User: What surface does this antibody Fv cover on its target, a BrnT family toxin?
Target: MKEDYEFEWDSEKAKTNSHKHGISFPEAETIWDDPQALEVHLVSDPEDRWAIIGRTAKDCYLTAIFTWRDSRIRIISARKSTKKEIDSYEKYQ
Starting design: VH: EVQLVESGGVLVKPGGSLKLSCAASGFTLGSLMMSWVRQTPEKRLEWVATILGVDGVTYYTDDVKGRFTVSRDNARNNLFLQMSHLRSEDTGIYYCSRFRPLRGEEFWGRGTTLTVSS VL: DIQMTQSPTSLSVSVGETVTITCRISENIKSFRAWYQQKEGKSPQLLVYARGRLADGVPSRFSGSGSGTQYSLKINSLQSEDFGNYYCQHIYSGRRTFGGGTKVEIK

Backbone model:
Amino acid sequence: MKEDYEFEWDSEKAKTNSHKHGISFPEAETIWDDPQALEVHLVSDPEDRWAIIGRTAKDCYLTAIFTWRDSRIRIISARKSTKKEIDSYEKYQ
Amino acid sequence: EVQLVESGGVLVKPGGSLKLSCAASGFTLGSLMMSWVRQTPEKRLEWVATILGVDGVTYYTDDVKGRFTVSRDNARNNLFLQMSHLRSEDTGIYYCSRFRPLRGEEFWGRGTTLTVSS
Amino acid sequence: DIQMTQSPTSLSVSVGETVTITCRISENIKSFRAWYQQKEGKSPQLLVYARGRLADGVPSRFSGSGSGTQYSLKINSLQSEDFGNYYCQHIYSGRRTFGGGTKVEIK
Repeated sequence: MKEDYEFEWDSEKAKTNSHKHGISFPEAETIWDDPQALEVHLVSDPEDRWAIIGRTAKDCYLTAIFTWRDSRIRIISARKSTKKEIDSYEKYQ
Repeated sequence: EVQLVESGGVLVKPGGSLKLSCAASGFTLGSLMMSWVRQTPEKRLEWVATILGVDGVTYYTDDVKGRFTVSRDNARNNLFLQMSHLRSEDTGIYYCSRFRPLRGEEFWGRGTTLTVSS
Repeated sequence: DIQMTQSPTSLSVSVGETVTITCRISENIKSFRAWYQQKEGKSPQLLVYARGRLADGVPSRFSGSGSGTQYSLKINSLQSEDFGNYYCQHIYSGRRTFGGGTKVEIK
């Protein structure tokens, strides 16, 4: 899945996210490789957002918010998943 | 293997009510985007309703709001479309679908035919 | 209201020809964009998603392109199994909107 996608982001947002959450956007890309990642459509006005809850190779759960830019994934934010998000990931397998 | 099987489509008079069912197998409902889409006799595709992910939030096309309700029973792995105040323009083949945009995967059932006529 | 116009409504073509189908959205919005194929007597099938990505099993003679207010589906060297109906679709503000359809039939 990751090999099929190209990613983009705002460089200042990536810096802010790294300082706030300790997660780099390049690290967050790896959750798109999780074949069991949970994708969630987040309806918003005007542009829809999407969430992915996935596991890294180090068994860490991340939640990333993204939008579609044509064939590319634009990462908006990334953080460690909450307990509720992990429970959802595990429940809906 | 993933399968979706719609049922319940019949001939109904205008103003009537009907519940369509979509039986899912090969996956667990409740985390994926599930939609009802209808095809008119003129072959147009019209999105009807979506039920989203974990929280079960629902969205409807404007002309069915207040008349149709999408729901699911995760224990029985079924999706439903409850319809009331049916109109002739509701006539069509009703499909359920499961969509995973990140995987580029969408599965459709074979459809169930609803005819709303006097 | 955001309007979606698909053209042409029908095409009469021979095997081996190249076909282009276009979908236009009345406003320049960011949306998830897809194309569907429906063969006679069958359910619709996802063909192209995220504007230009091919669904699993879709031959490389299909391609999607475009951005902004217009996006297109191209079929290079059309094969006999490609005849049928094609629909564009987008997802925006929680709504799924389909184009009016294009019937591609043998000349």

Advisor: It covers strands bearing Glu39, His41, Trp50, Phe66 and Trp68, flanked by acidic loops and a helix carrying Tyr92. Each effect described comes from a model's assessment of the interface, so structures and outcomes alike are computed, not measured. Numbering is sequential along each chain, and residues without a heavy-chain or light-chain label are the target's.

User: Heavy-chain L52F, Y59N and L102F replace residues touching, respectively, His41, Val43 and a pocket of Tyr5, Trp32, Glu39, Ile52, Phe66 and Trp68. Is predicted binding better, worse or the same?

Advisor: Worse. Heavy-chain Phe52 adds Val40, heavy-chain Asn59 only grazes Val43, and heavy-chain Phe102 trades Trp32 and Ile52 for Trp50 and Ile73. The ring may fit poorly, but no mutation is isolated.

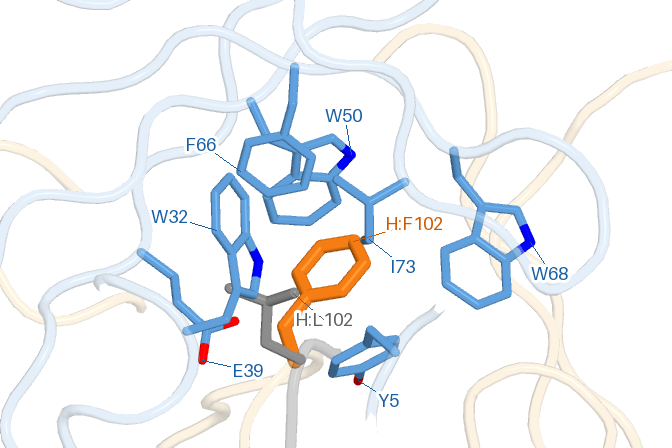
Heavy-chain L102F near Tyr5, Trp32, Phe66 and Trp68, with the old side chain gray, the new orange and the target blue. Only one of the repeated predictions is pictured each time, with dashes for its possible hydrogen bonds; only those that persist from model to model count as bonds in the text.

User: Heavy-chain L29N, Y59R and L102F alter a faint Tyr92 contact, the Val43 contact and that pocket. Could they weaken the interaction?

Advisor: Yes, predicted binding falls sharply. The pose shifts, heavy-chain Asn29 and Arg59 find no steady partner, and heavy-chain Phe102 stops packing on Tyr5, Trp32 and Ile52. Lost hydrophobic contact is a plausible cause.

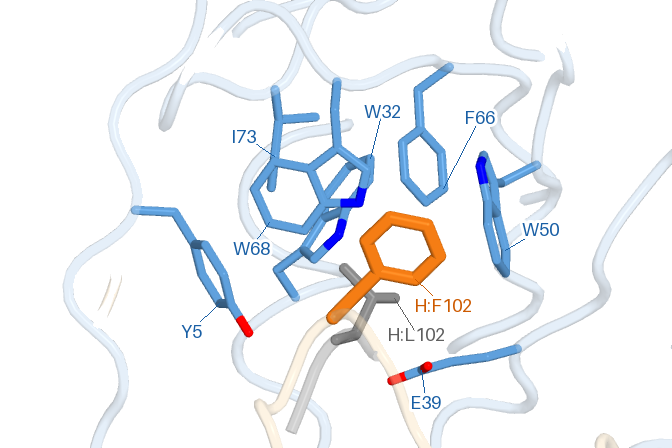
Heavy-chain L102F among Tyr5, Trp50, Phe66 and Trp68.

User: Light-chain Arg51 forms a salt bridge with Asp70. True or false: R51Q would favor binding.

Advisor: True, the predicted gain is large, making this the running best. Light-chain Gln51 packs on Asp70 and Ser71, while light-chain Arg33 takes over the salt bridge. Heavy-chain Arg100 also bonds to Pro35's backbone. A smaller, neutral side chain may let its neighbors settle better.

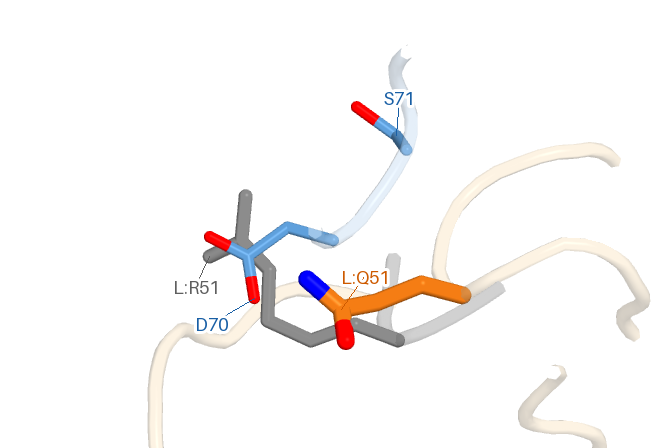
Light-chain R51Q beside Asp70 and Ser71.

User: Heavy-chain Ser31 touches Tyr92, heavy-chain Arg103 touches Glu3 and Pro35, and light-chain Arg53 touches Lys2 and Tyr5. Tag heavy-chain S31I and R103K with light-chain R53K: better, worse or tie.

Advisor: A predicted tie. Heavy-chain Ile31 adds Leu38. Heavy-chain Lys103 exchanges a Glu3 salt bridge for bonds to the Trp32 and Asp34 backbones, and light-chain Lys53 bonds to Asp4's backbone. Keeping both positive charges probably limits the disturbance.

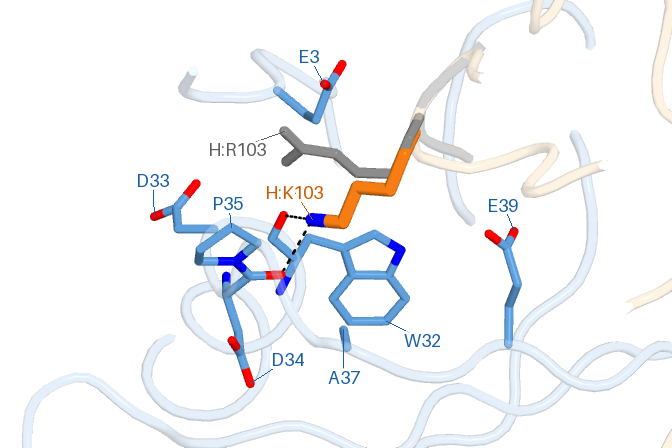
Heavy-chain R103K near Glu3, Trp32, Asp34 and Pro35.

User: Heavy-chain P101V with light-chain F32W and I91R replaces three residues packing on Trp50. How does it compare with the running best?

Advisor: Predicted binding is worse. The pose shifts: heavy-chain Val101 reaches Glu39, Phe66 and Trp68, light-chain Trp32 holds only Trp68, and light-chain Arg91 turns to His41 and Asp48. New polar bonds apparently cannot replace the packing around Trp50.

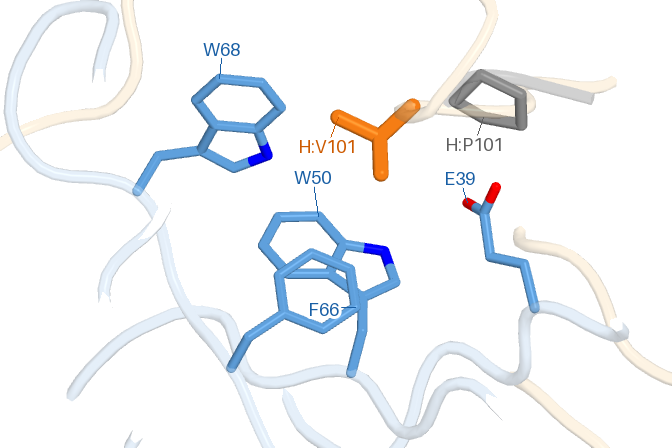
Heavy-chain P101V with Glu39, Trp50, Phe66 and Trp68.

User: Heavy-chain Gly30 grazes Tyr92, light-chain Lys30 lies against Glu47 and Arg69, and light-chain Ser93 bonds through its backbone to Asp48. Could heavy-chain G30I with light-chain K30N and S93K weaken binding?

Advisor: Unlikely; it is predicted to stay similar. Heavy-chain Ile30 packs on Gln36 and Tyr92, light-chain Asn30 hydrogen-bonds to Glu47, and light-chain Lys93 pairs with Asp45. Losses elsewhere, including light-chain Phe32 on Trp50, may offset these.

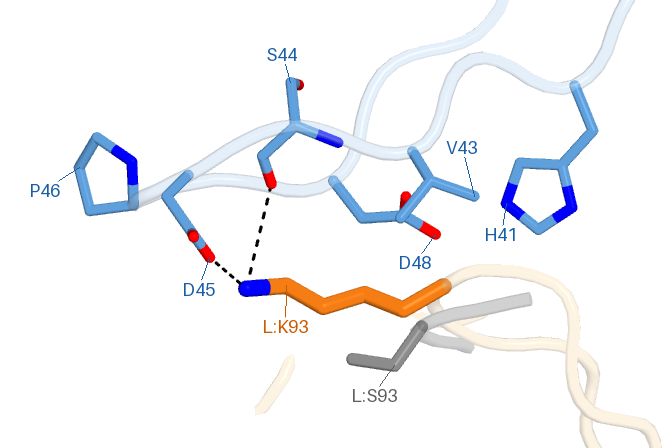
Light-chain S93K near Ser44, Asp45 and Asp48.

User: Heavy-chain G30H and Y59W alter the Tyr92 and Val43 contacts, and light-chain A50S replaces a residue against Tyr5 and Trp68. True or false: together they favor binding.

Advisor: False; they are predicted to disfavor it strongly. No reliable binding arrangement emerges, so contacts cannot explain the result. A hydroxyl between aromatic rings could be costly, but that is conjecture.

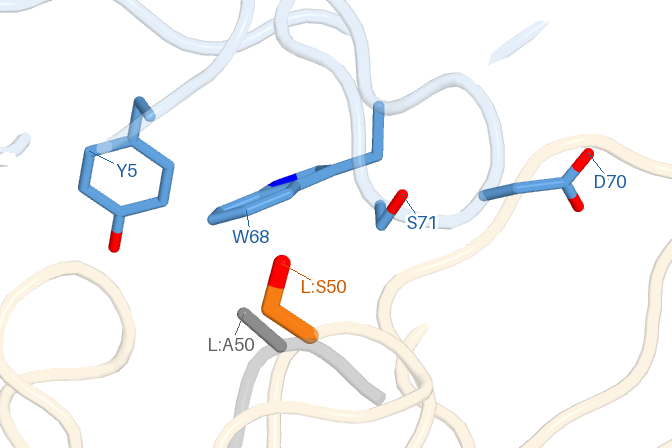
Light-chain A50S with Tyr5, Trp68, Asp70 and Ser71.

User: Heavy-chain Pro101 rests on Trp50. Is P101L alone better, worse or a tie?

Advisor: Worse, by prediction. Leucine keeps Trp50 and adds a backbone bond to Glu39, but light-chain links to Asp70 and Lys2 are lost. Valine here also belonged to a poorer variant, so proline's rigidity may help shape the loop.

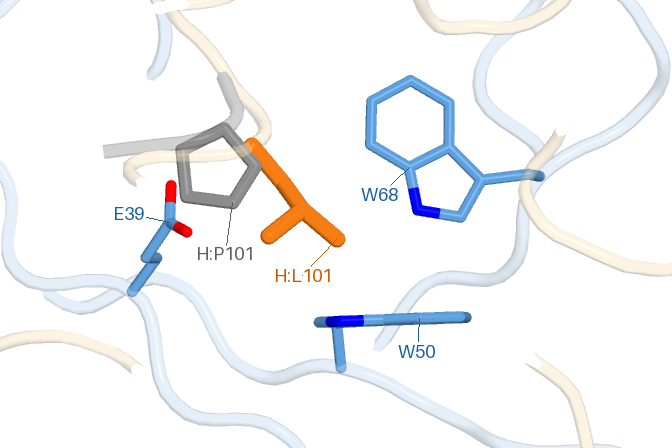
Heavy-chain P101L near Glu39, Trp50 and Trp68.

User: Light-chain Ser93 has its backbone bond to Asp48. Does S93K alone improve on the running best?

Advisor: Predicted binding is about the same. Lysine keeps that bond, packs on Val43 and forms a salt bridge with Asp45. Such a pair may barely repay the cost of shedding water.

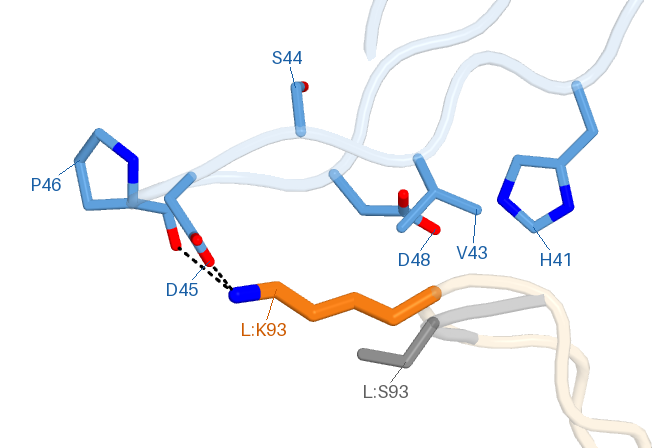
Light-chain S93K near Val43, Asp45 and Asp48.

User: Heavy-chain Asp55 just brushes Lys84. Could D55Q weaken the interaction?

Advisor: Yes, the prediction is weaker. Glutamine also just brushes Lys84, and the distant light-chain Asp56 loses its Lys2 salt bridge. Local contacts explain little, though removing a negative charge near lysine may cost some attraction.

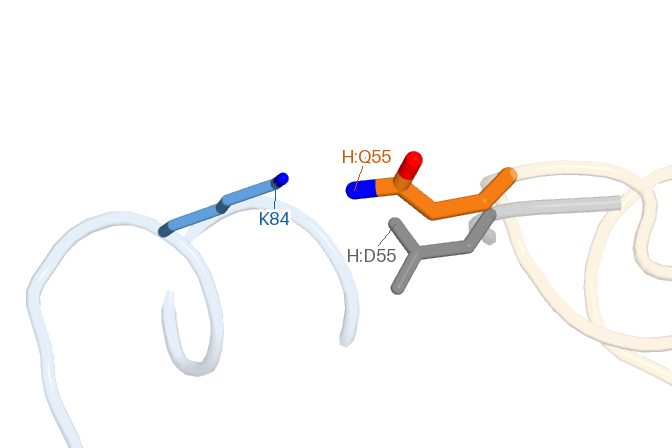
Heavy-chain D55Q near Lys84.

User: Heavy-chain Arg100 bonds to the Pro35 and Ala37 backbones, light-chain Ser31 grazes Trp68, and light-chain Asp56 pairs with Lys2. True or false: heavy-chain R100F with light-chain S31K and D56E would favor binding.

Advisor: False; the predicted loss is large. Heavy-chain Phe100 packs on Glu39, light-chain Lys31 pairs with Glu47, and light-chain Glu56 has no steady partner. Phenylalanine's ring cannot donate arginine's hydrogen bonds, a likely but unisolated cause.

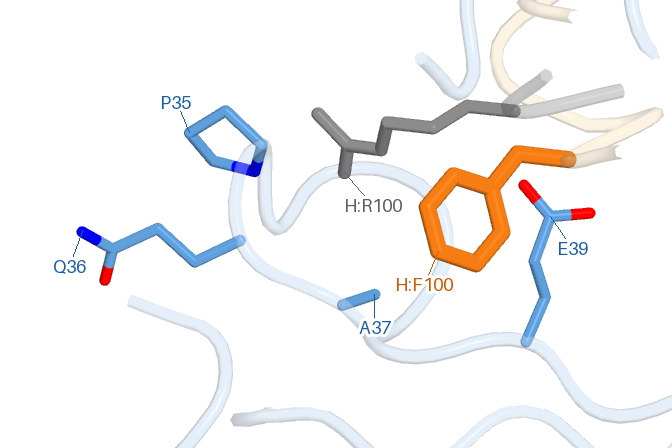
Heavy-chain R100F near Pro35, Ala37 and Glu39.

User: Heavy-chain Tyr59 packs on Val43. How would you tag Y59W alone?

Advisor: Worse in the prediction. Tryptophan still touches Val43, but light-chain Phe32 loses Trp50 and light-chain Arg33 loses Asp70. The larger ring may nudge the whole binder.

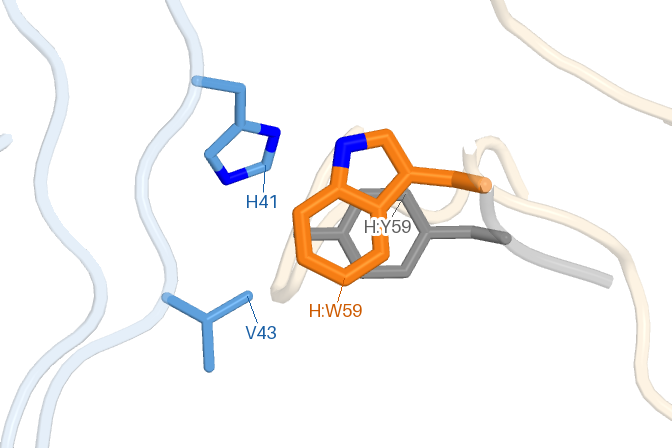
Heavy-chain Y59W beside His41 and Val43.

User: Light-chain Ile91 packs on Trp50. Is I91F better, worse or the same?

Advisor: It is predicted to be far worse. Phenylalanine leaves Trp50 and only skims Asp48, and light-chain Phe32 loses Trp50 too. Arginine here also left Trp50, suggesting a space suited to a compact hydrophobic side chain.

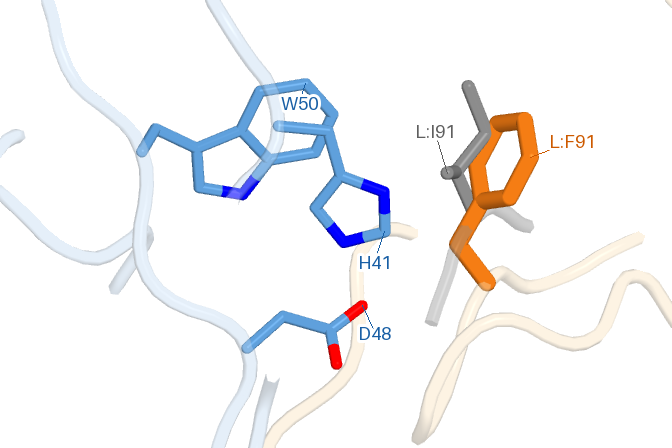
Light-chain I91F near His41, Asp48 and Trp50.

User: Heavy-chain Ser31 touches Tyr92, light-chain Phe32 touches Trp50 and Trp68, and light-chain Ser93 bonds to Asp48. Could heavy-chain S31A with light-chain F32L and S93Q weaken binding?

Advisor: Yes, it is expected to. All three keep those partners, and light-chain Gln93 adds bonds to Ser44 and Asp48. However, heavy-chain Leu102 loses Trp32 and its Tyr5 backbone bond. Removing an aromatic ring beside two tryptophans may be responsible.

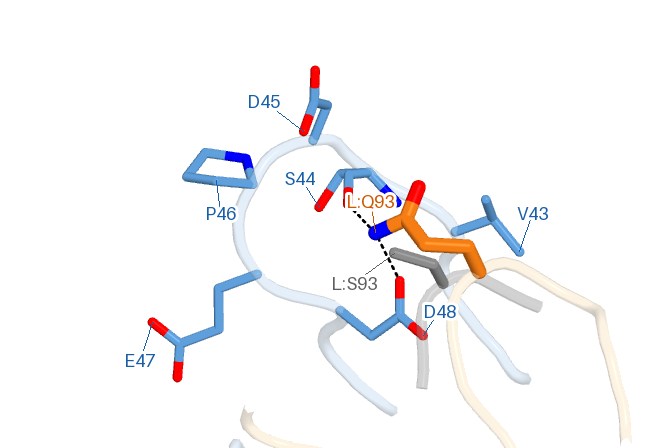
Light-chain S93Q near Ser44, Asp45 and Asp48.

User: Heavy-chain Gly30 skims Tyr92, heavy-chain Leu102 fills the aromatic pocket, and light-chain Lys30 meets Glu47 and Arg69. True or false: heavy-chain G30I and L102V with light-chain K30N would favor binding.

Advisor: True, as predicted, and this becomes the running best. Heavy-chain Val102 gives up Trp32 and Ile52 but keeps its other partners, and heavy-chain Arg103 gains a backbone bond to Glu39. Heavy-chain Ile30 only skims Tyr92, while light-chain Asn30 bonds to Glu47 and removes a positive charge beside Arg69. The two position 30 mutations earlier tied alongside light-chain S93K, hinting that valine fits better, though it is never tried alone.

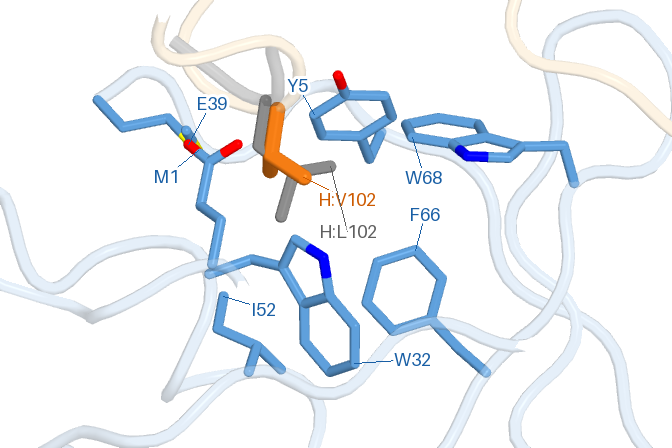
Heavy-chain L102V among Tyr5, Glu39, Phe66 and Trp68.

User: Heavy-chain Gly53 has no lasting target contact. Is G53S better, worse or a tie?

Advisor: The prediction is a tie. Serine hardly reaches Tyr92, probably too little contact to matter.

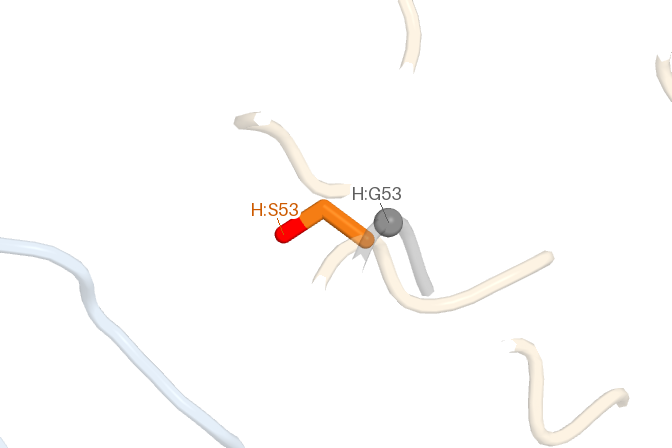
Heavy-chain G53S, with no target residue close enough to draw.

User: Light-chain Ser93 still bonds to Asp48. How does S93K compare on this running best?

Advisor: Predicted binding is again about the same. Lysine keeps the Asp48 bond and adds Asp45 and Ser44's backbone. The main chain seems to do the useful work here.

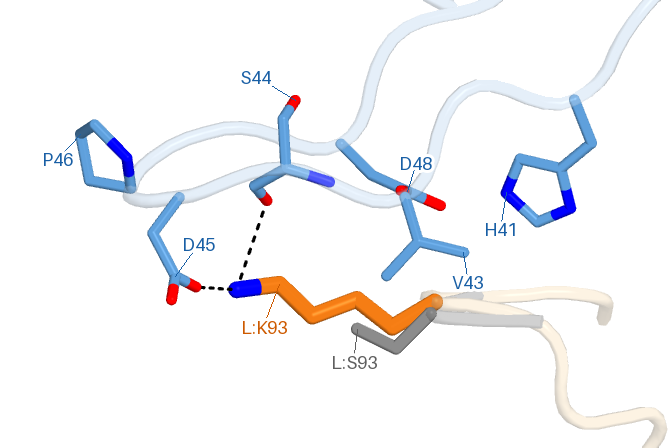
Light-chain S93K beside Ser44, Asp45 and Asp48.

User: Heavy-chain Ser31 packs on Tyr92. Could S31V weaken the interaction?

Advisor: Unlikely; modelled binding stays similar. Valine makes no steady contact, suggesting that this touch on Tyr92 contributes little.

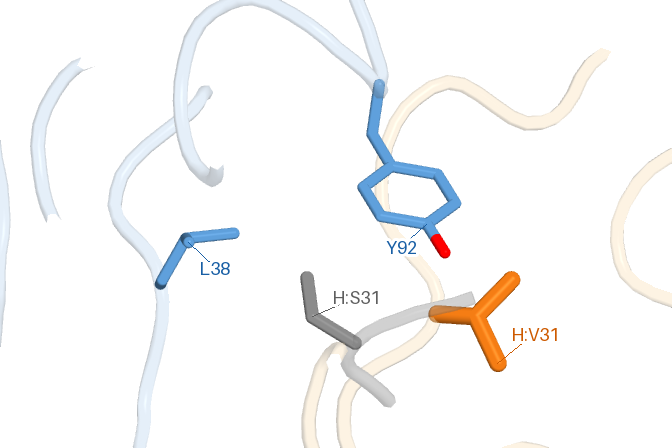
Heavy-chain S31V near Leu38 and Tyr92.

User: Which design is best overall?

Advisor: The one carrying heavy-chain G30I and L102V with light-chain K30N and R51Q. Its interface is confidently modelled, and its predicted binding is far better than the start's.
Final design: VH: EVQLVESGGVLVKPGGSLKLSCAASGFTLISLMMSWVRQTPEKRLEWVATILGVDGVTYYTDDVKGRFTVSRDNARNNLFLQMSHLRSEDTGIYYCSRFRPVRGEEFWGRGTTLTVSS VL: DIQMTQSPTSLSVSVGETVTITCRISENINSFRAWYQQKEGKSPQLLVYAQGRLADGVPSRFSGSGSGTQYSLKINSLQSEDFGNYYCQHIYSGRRTFGGGTKVEIK

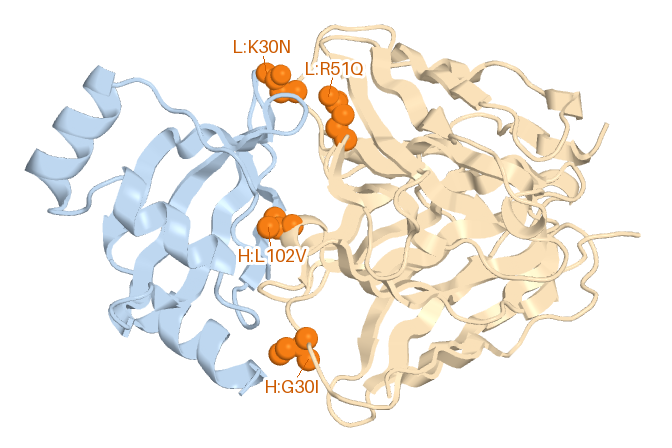
The final complex, with the target pale blue, the binder pale orange and side chains that differ from the start as orange spheres.

User: What does this target want from a binder?

Advisor: The predictions favor compact hydrophobic residues against its aromatic center: heavy-chain Pro101 and light-chain Ile91 on Trp50, and heavy-chain Val102 among Tyr5, Phe66 and Trp68, with backbone bonds to Tyr5 and Glu39. They also favor keeping light-chain Phe32 and Ala50 on Trp68, and heavy-chain Tyr59 on Val43.

Around that center, they favor neutral light-chain Gln51 beside Asp70, leaving the salt bridge to light-chain Arg33, and heavy-chain Arg100 as a donor to the Pro35 and Ala37 backbones. Heavy-chain Asp55 appears worth keeping, while heavy-chain 31 and 53 and light-chain 93 tolerate some change.

They disfavor larger rings at heavy-chain 59 and light-chain 91, probably also at heavy-chain 102, and replacing heavy-chain Pro101. An extra salt bridge at the rim brings no predicted gain by itself.